The target is the TRAM domain of the ribosomal protein uS12 methylthiotransferase RimO from Hydrogenovibrio crunogenus.

Target sequence: QAKIGKTIQVLVDEVDEEGAIARSKADAPEIDGMVFIPEGHHLNPGDFVEVEVFAADEYDLWATPVG

Starting antibody Fv, numbered sequentially along each chain: VH: QVQLVQSGAEVKKPGSSVKVSCKASGGSFLLDAFGWVRQAPGQGLEWVGSVKYQSGRPNYARKFQGRVTITADKSSNIAYMELTSLRFEDTAVYYCAREKFVGVNPRTGIPFFTMDVWGQGTTVTVSS VL: QSALTQPPSASGSPGQSVTISCTGTYNDVEDFDFVSWYQQHAGKVPKLMIFEASKRASGVPDRFSGSKSGNTASLTVSGLQAEDEADYYCSSYDESIREWVFGGGTKLTVL

A model of the two together, with the target as the first chain:
Amino acid sequence: QAKIGKTIQVLVDEVDEEGAIARSKADAPEIDGMVFIPEGHHLNPGDFVEVEVFAADEYDLWATPVG
Amino acid sequence: QVQLVQSGAEVKKPGSSVKVSCKASGGSFLLDAFGWVRQAPGQGLEWVGSVKYQSGRPNYARKFQGRVTITADKSSNIAYMELTSLRFEDTAVYYCAREKFVGVNPRTGIPFFTMDVWGQGTTVTVSS
Amino acid sequence: QSALTQPPSASGSPGQSVTISCTGTYNDVEDFDFVSWYQQHAGKVPKLMIFEASKRASGVPDRFSGSKSGNTASLTVSGLQAEDEADYYCSSYDESIREWVFGGGTKLTVL
Repeated sequence: QAKIGKTIQVLVDEVDEEGAIARSKADAPEIDGMVFIPEGHHLNPGDFVEVEVFAADEYDLWATPVG
Repeated sequence: QVQLVQSGAEVKKPGSSVKVSCKASGGSFLLDAFGWVRQAPGQGLEWVGSVKYQSGRPNYARKFQGRVTITADKSSNIAYMELTSLRFEDTAVYYCAREKFVGVNPRTGIPFFTMDVWGQGTTVTVSS
Repeated sequence: QSALTQPPSASGSPGQSVTISCTGTYNDVEDFDFVSWYQQHAGKVPKLMIFEASKRASGVPDRFSGSKSGNTASLTVSGLQAEDEADYYCSSYDESIREWVFGGGTKLTVL
């Protein structure tokens, strides 16, 4: 909840036609789960991108690319 | 085109364990979870638990906490549910279902999913 | 007991409309934006009919519609047909206990 609305940088791990998954950069230690990016189908694995967090559960974040 | 195919029926004795498998095919499951729902004879649907496919993180109904383990194997696209210390009341059809993200509660920021694809069910009978 | 209350049965004649209710014990109306409805014919697997309270799943006829008002979600089946005879379940996520909850189910009979 505290992370909702924040812009963070993530490393894109995997992408397909439904979206992307990512993880935070090493310098954002409060984010230790996955970042799910439903509108991330245009991203490339291995890229660092900025995303805005719009949802969270106990471990993971959902975000959209900033654009 | 997404299909979920479950393992076959099981007959178990009280006190034993069962492990049901659910093989997913026909799509990407990158953002998905897999839920397990059971239905005792003549009864309604009851959620047992779920697992996020990519992270392997489970969430269990409190009723089953301590007796259930739900996992996903990304290399084979198979999800598993293991239920231990079986009782007669655990007799049910156990379904796996794909949980797809559908939205967010704007007040709480909590994500919501829906079960849009179901497996054929696995009958587990606990009998002495 | 389920935290989502449905009538145990409903009935109608072919061509009529029937509405099945699903009432939660919570006052938070946003939770009912994410109610799903499932159809289950006897001996068959459940099928998603409605999600997000009012959106039809792929391939579901438009005679199935969903709505919500307050802490009550409704499934309306218009133009009833014999194949609509089935059990219908609502579901929602209970944020207070972090669990998915199903209603007790409604057996719809087509007379």

Every structure and binding outcome described here is computed rather than measured.

According to the structural model, combining heavy Ser28Thr, Leu30Ala and Val104Ile decreases binding relative to the starting template. In the template, heavy Ser28 hydrogen-bonds to target Asp16, heavy Leu30 lies against target Glu14, Val15, Asp16, Ala20 and Ile21, and heavy Val104 meets target Phe54 and Ala55. The variant cannot be placed reliably, so blaming the shortened side chain at heavy 30 is only an inference.

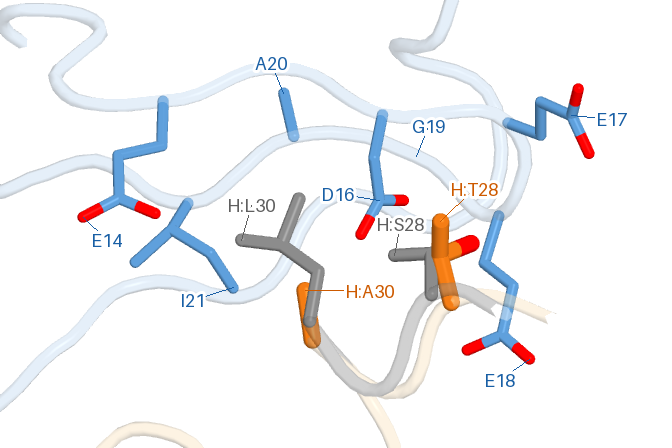
Heavy Leu30Ala and Ser28Thr near target Asp16 and Ile21, with old side chains gray, new ones orange and target residues blue. Throughout, dashed lines are the polar contacts of just the one model drawn; the text goes by what most predictions agree on, which may be fewer bonds.

With heavy Asp32Ser, heavy Ile110Leu and light Arg98Gly, predicted affinity seems unchanged. Heavy Ser32 removes a like charge near target Glu18, and heavy Leu110 rests on target Asp57, whereas isoleucine only grazed target Gln1 and Ala56. Light Gly98 gives up a salt bridge to target Glu58, so gains and losses may cancel.

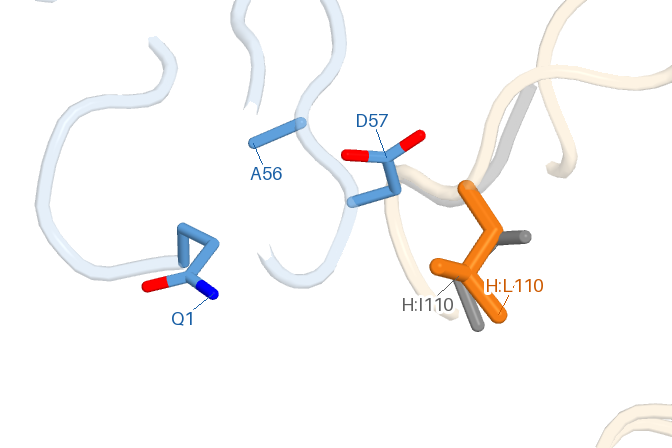
Heavy Ile110Leu with target Gln1, Ala56 and Asp57.

The variant with heavy Thr108Ser and light Arg98Lys is expected to bind about equally well. The backbone hydrogen bond from heavy 108 to target Gln1 disappears, as does the light-chain salt bridge to target Glu58. Neither appears essential.

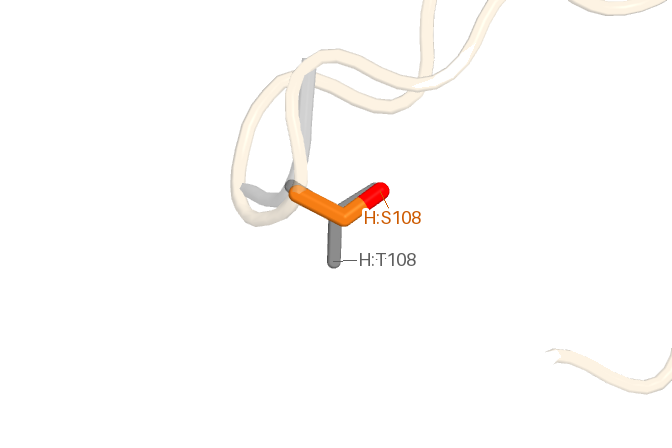
Heavy Thr108Ser, with no target residue close enough to be drawn.

Against the target, the heavy Asp32Glu and Ser55Gln variant is predicted to perform on par with the template. Heavy Glu32 is no longer close to target Glu18, and the longer heavy Gln55 keeps target Met34 while reaching target Asp60, without evident benefit.

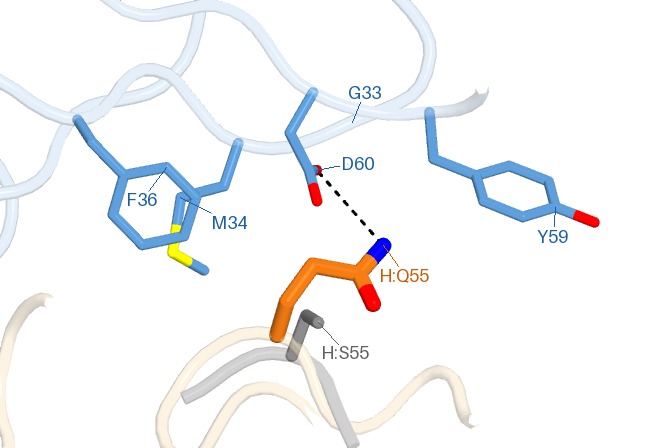
Heavy Ser55Gln with target Met34 and Asp60.

For light Phe32Met with light Arg98Gly, the prediction is no effect on binding. Neither residue at light 32 engages the target consistently, and the salt bridge to target Glu58 again seems dispensable.

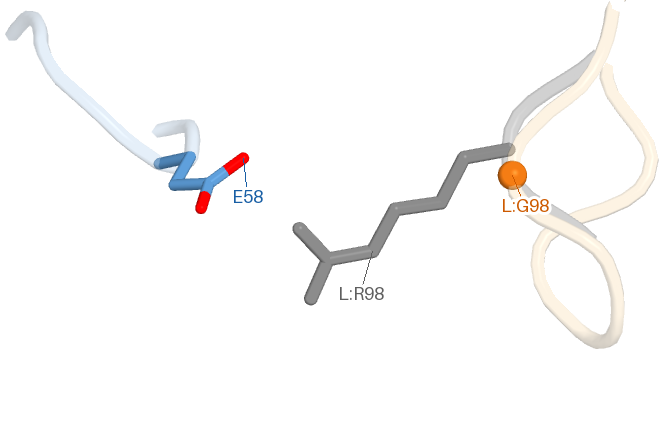
Light Arg98Gly with target Glu58.

Benchmarked against the template, the heavy Leu30Phe and Phe101Met variant ranks equally for predicted binding. Heavy Phe30 covers leucine's patch and adds target Gly19. Heavy Met101 loses target Pro38 but keeps target Phe54 and Trp62. Both sites apparently accept another large hydrophobic residue.

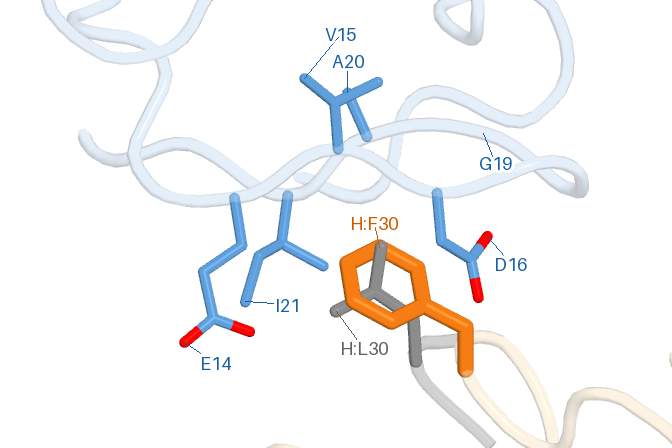
Heavy Leu30Phe with target Glu14, Val15, Asp16, Gly19, Ala20 and Ile21.

In the model, heavy Arg57Lys with Phe113Met leaves binding unaffected. Lysine preserves arginine's contact with target Tyr59 and its salt bridge to target Asp60. Heavy Met113 only brushes target Trp62, where phenylalanine made firmer contact.

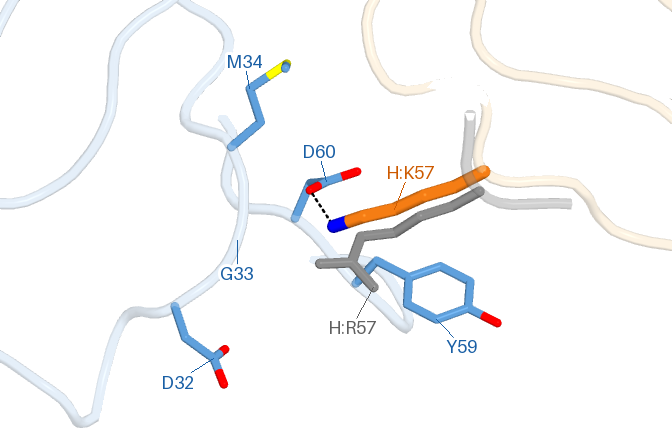
Heavy Arg57Lys with target Tyr59 and Asp60.

The heavy Arg57Ser and Thr108Pro variant seemingly matches the template in predicted affinity. Heavy Ser57 stays against target Tyr59 and trades the salt bridge to target Asp60 for a hydrogen bond, and heavy Ser55 supplies another. These may compensate for the lost charge. Heavy Pro108 forfeits the bond to target Gln1.

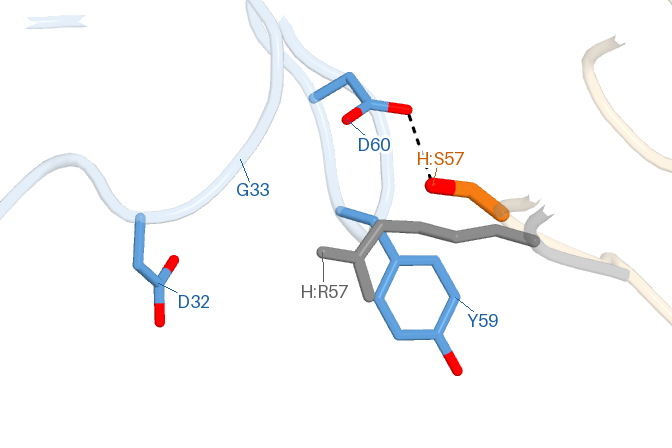
Heavy Arg57Ser with target Tyr59 and Asp60.

The heavy Gly109Asn and Ile110Arg variant is predicted to bind better, and becomes the template. Heavy Asn109 retains glycine's backbone hydrogen bond to target Ala56 and adds contact with target Ile4. Heavy Arg110 lies along target Asp57 and forms a salt bridge with target Glu58. A cation suits this acidic loop, though either substitution could account for the gain.

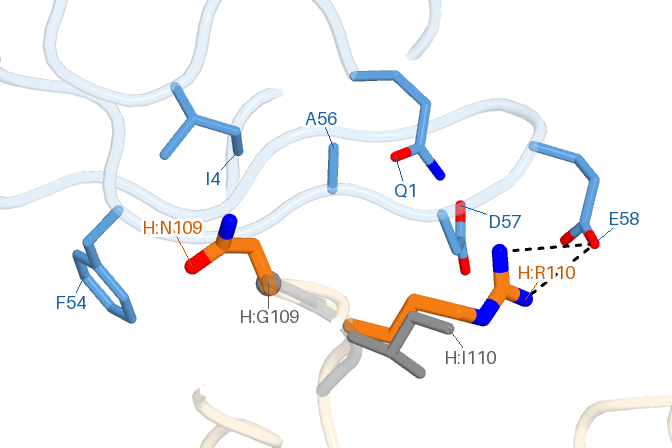
Heavy Gly109Asn and Ile110Arg with target Ile4, Ala56, Asp57 and Glu58.

The heavy Leu30Pro and Lys52Leu variant performs far worse than the template in the prediction. Heavy Pro30 loses target Glu14, Val15 and Ala20. Heavy Leu52 cannot replace lysine's salt bridges to target Asp57 and Asp60, and heavy Phe113 loses its packing against target Trp62. A new salt bridge from heavy Lys100 to target Glu18 does not make up for what is probably damage at two anchors.

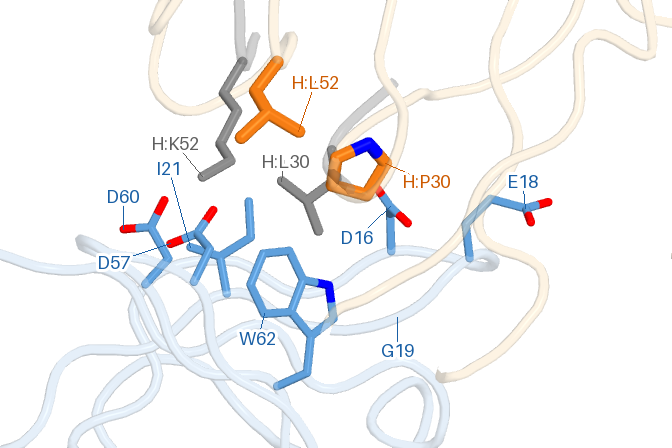
Heavy Leu30Pro and Lys52Leu with target Asp16, Ile21, Asp57 and Asp60.

For heavy Gln54Ala, heavy Phe101Leu and light Arg98Lys together, the prediction is enhanced binding, and all three enter the template. Heavy Ala54 still meets target Ile21 and Met34, and light Lys98 keeps the salt bridge to target Glu58. Heavy Leu101 largely withdraws from target Pro38, Phe54 and Trp62. Meanwhile, target Asp16 exchanges its hydrogen bond with heavy Ser28 for a backbone one with heavy Leu30. Smaller side chains may let heavy CDR1 settle better, but no single substitution can be credited.

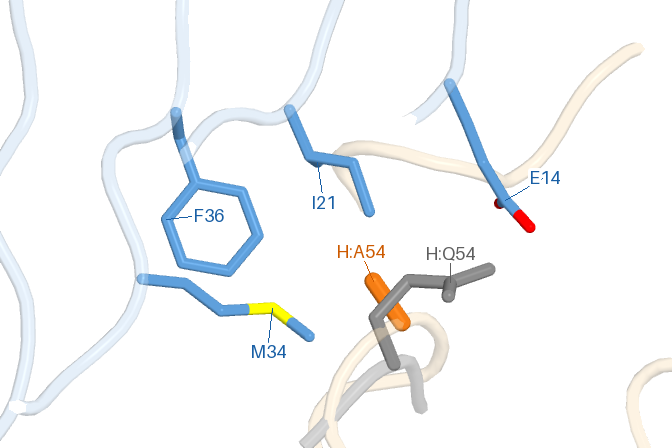
Heavy Gln54Ala with target Ile21 and Met34.

Compared with this template, the heavy Leu31Asn, Lys52Arg and Ala54Arg variant ranks lower for predicted binding. Heavy Arg52 keeps both salt bridges, and heavy Arg54 adds one to target Glu14. Heavy Asn31 stays on target Phe36 and hydrogen-bonds to the target Ile37 backbone, but loses target Gly19 and Pro38. The new polar interactions may not repay the loss of leucine's hydrophobic cover or the cost of accommodating two arginines.

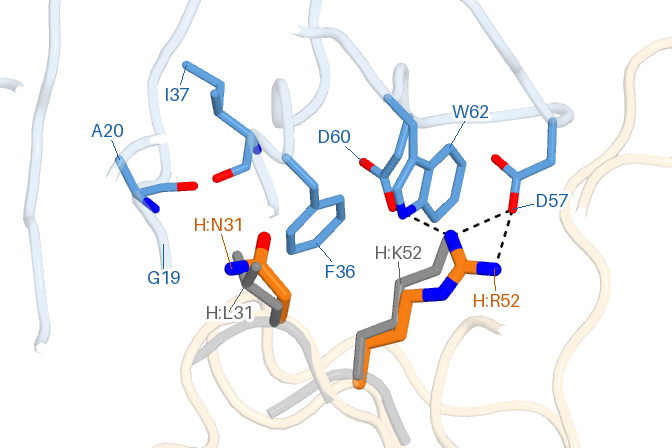
Heavy Leu31Asn and Lys52Arg with target Phe36, Ile37, Asp57 and Asp60.

According to the model, heavy Phe112Arg with light Ser54Thr increases binding, and both are carried forward. Neither position holds a stable contact with the target before or after, so contacts do not explain the gain. Added positive charge near an acidic target is one possibility.

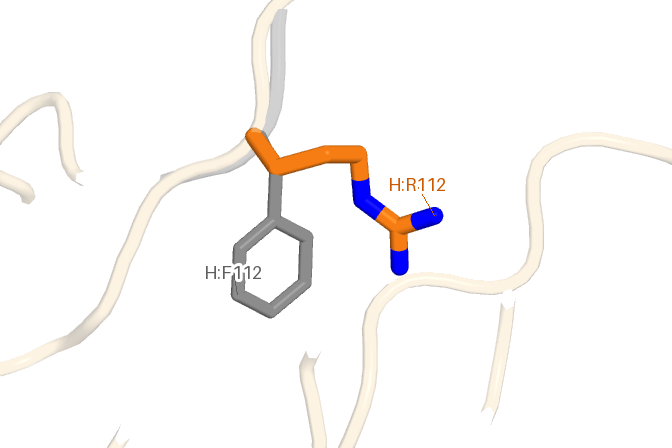
Heavy Phe112Arg, with no target residue near enough to be drawn.

With heavy Ser28Asp and Leu30Phe, predicted affinity appears lower. Heavy Asp28 brings a negative charge beside target Asp16 and Glu17, and heavy Phe30 now misses target Ala20 and Ile21. Because an earlier template tolerated phenylalanine, repulsion is the likelier cause, although poorer packing may contribute.

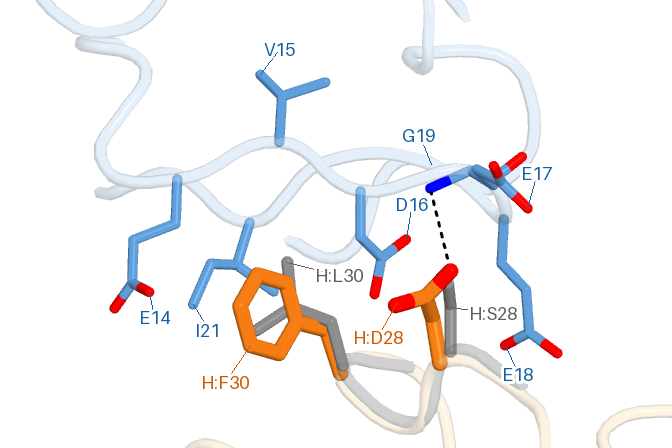
Heavy Leu30Phe and Ser28Asp with target Asp16, Glu17 and Ile21.

The heavy Phe29Asn and Leu30Gly variant is expected to bind worse. Heavy Phe29 only skimmed target Asp16, and asparagine makes no lasting contact. Heavy Gly30 loses leucine's broad packing and the backbone hydrogen bond, which probably outweighs a new salt bridge from heavy Arg98 to target Glu18.

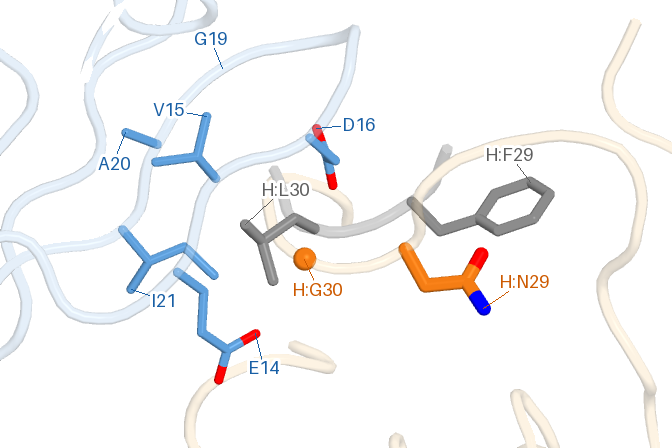
Heavy Leu30Gly and Phe29Asn with target Glu14, Val15, Asp16, Ala20 and Ile21.

The heavy Ser28Tyr and Asn109Val variant is modelled as performing on par with the template. Heavy Tyr28 extends from target Asp16 over Glu17 and Glu18, suggesting that neutral bulk is acceptable here. Heavy Val109 preserves both the contact with target Ile4 and the backbone bond to target Ala56.

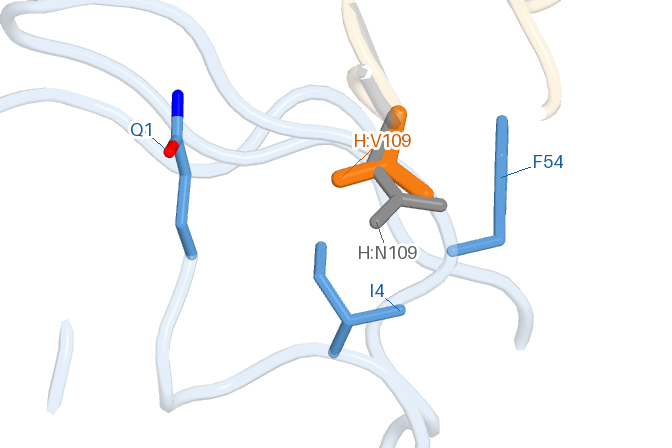
Heavy Asn109Val with target Gln1, Ile4 and Phe54.

For heavy Thr108Arg with Asn109Ile, the prediction is reduced binding. Heavy Ile109 keeps asparagine's contacts, while heavy Arg108 loses the hydrogen bond to target Gln1. Variants with serine or proline lost that bond without penalty, so the contacts leave this decline unexplained.

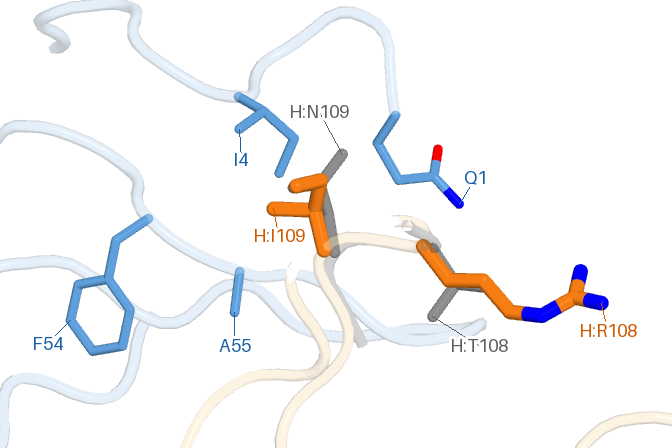
Heavy Asn109Ile and Thr108Arg with target Gln1, Ile4, Phe54 and Ala55.

The best design overall carries heavy Gln54Ala, Phe101Leu, Gly109Asn, Ile110Arg and Phe112Arg, with light Ser54Thr and Arg98Lys. Its interface is modelled with confidence, and it is predicted to bind far better than the starting antibody.

Its sequence is: VH: QVQLVQSGAEVKKPGSSVKVSCKASGGSFLLDAFGWVRQAPGQGLEWVGSVKYASGRPNYARKFQGRVTITADKSSNIAYMELTSLRFEDTAVYYCAREKLVGVNPRTNRPRFTMDVWGQGTTVTVSS VL: QSALTQPPSASGSPGQSVTISCTGTYNDVEDFDFVSWYQQHAGKVPKLMIFEATKRASGVPDRFSGSKSGNTASLTVSGLQAEDEADYYCSSYDESIKEWVFGGGTKLTVL

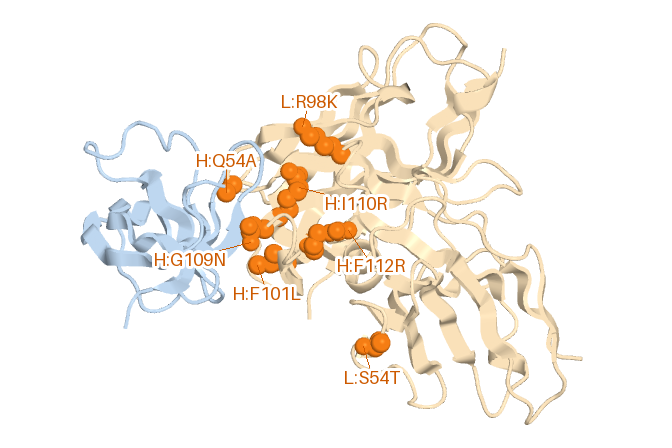
The whole final complex, with the target pale blue, the binder pale orange and side chains that differ from the start as orange spheres.

The predictions favor hydrophobic cover on the target's strands and positive charge beside its acidic residues. Heavy 30 appears to need a large nonpolar side chain, most dependably leucine, against target Val15, Ala20 and Ile21. Leucine at heavy 31 covers target Phe36 and Pro38, and alanine suffices at heavy 54. Heavy Val104, Pro111 and Phe113 cover target Phe54, Ala55 and Trp62, while heavy 109 pairs its backbone with target Ala56 and can touch target Ile4 with asparagine or valine.

The favored charges are heavy Lys52 between target Asp57 and Asp60, and heavy Arg110 beside target Glu58. Heavy Lys74 and Lys100 add salt bridges to target Glu14 and Glu18, whereas heavy 57 and light 98 tolerate neutral residues. Since every substitution was tested alongside others, the cautions are inferences: avoid alanine, glycine or proline at heavy 30, an acid at heavy 28, loss of charge at heavy 52, and trading hydrophobic packing for extra polar contacts.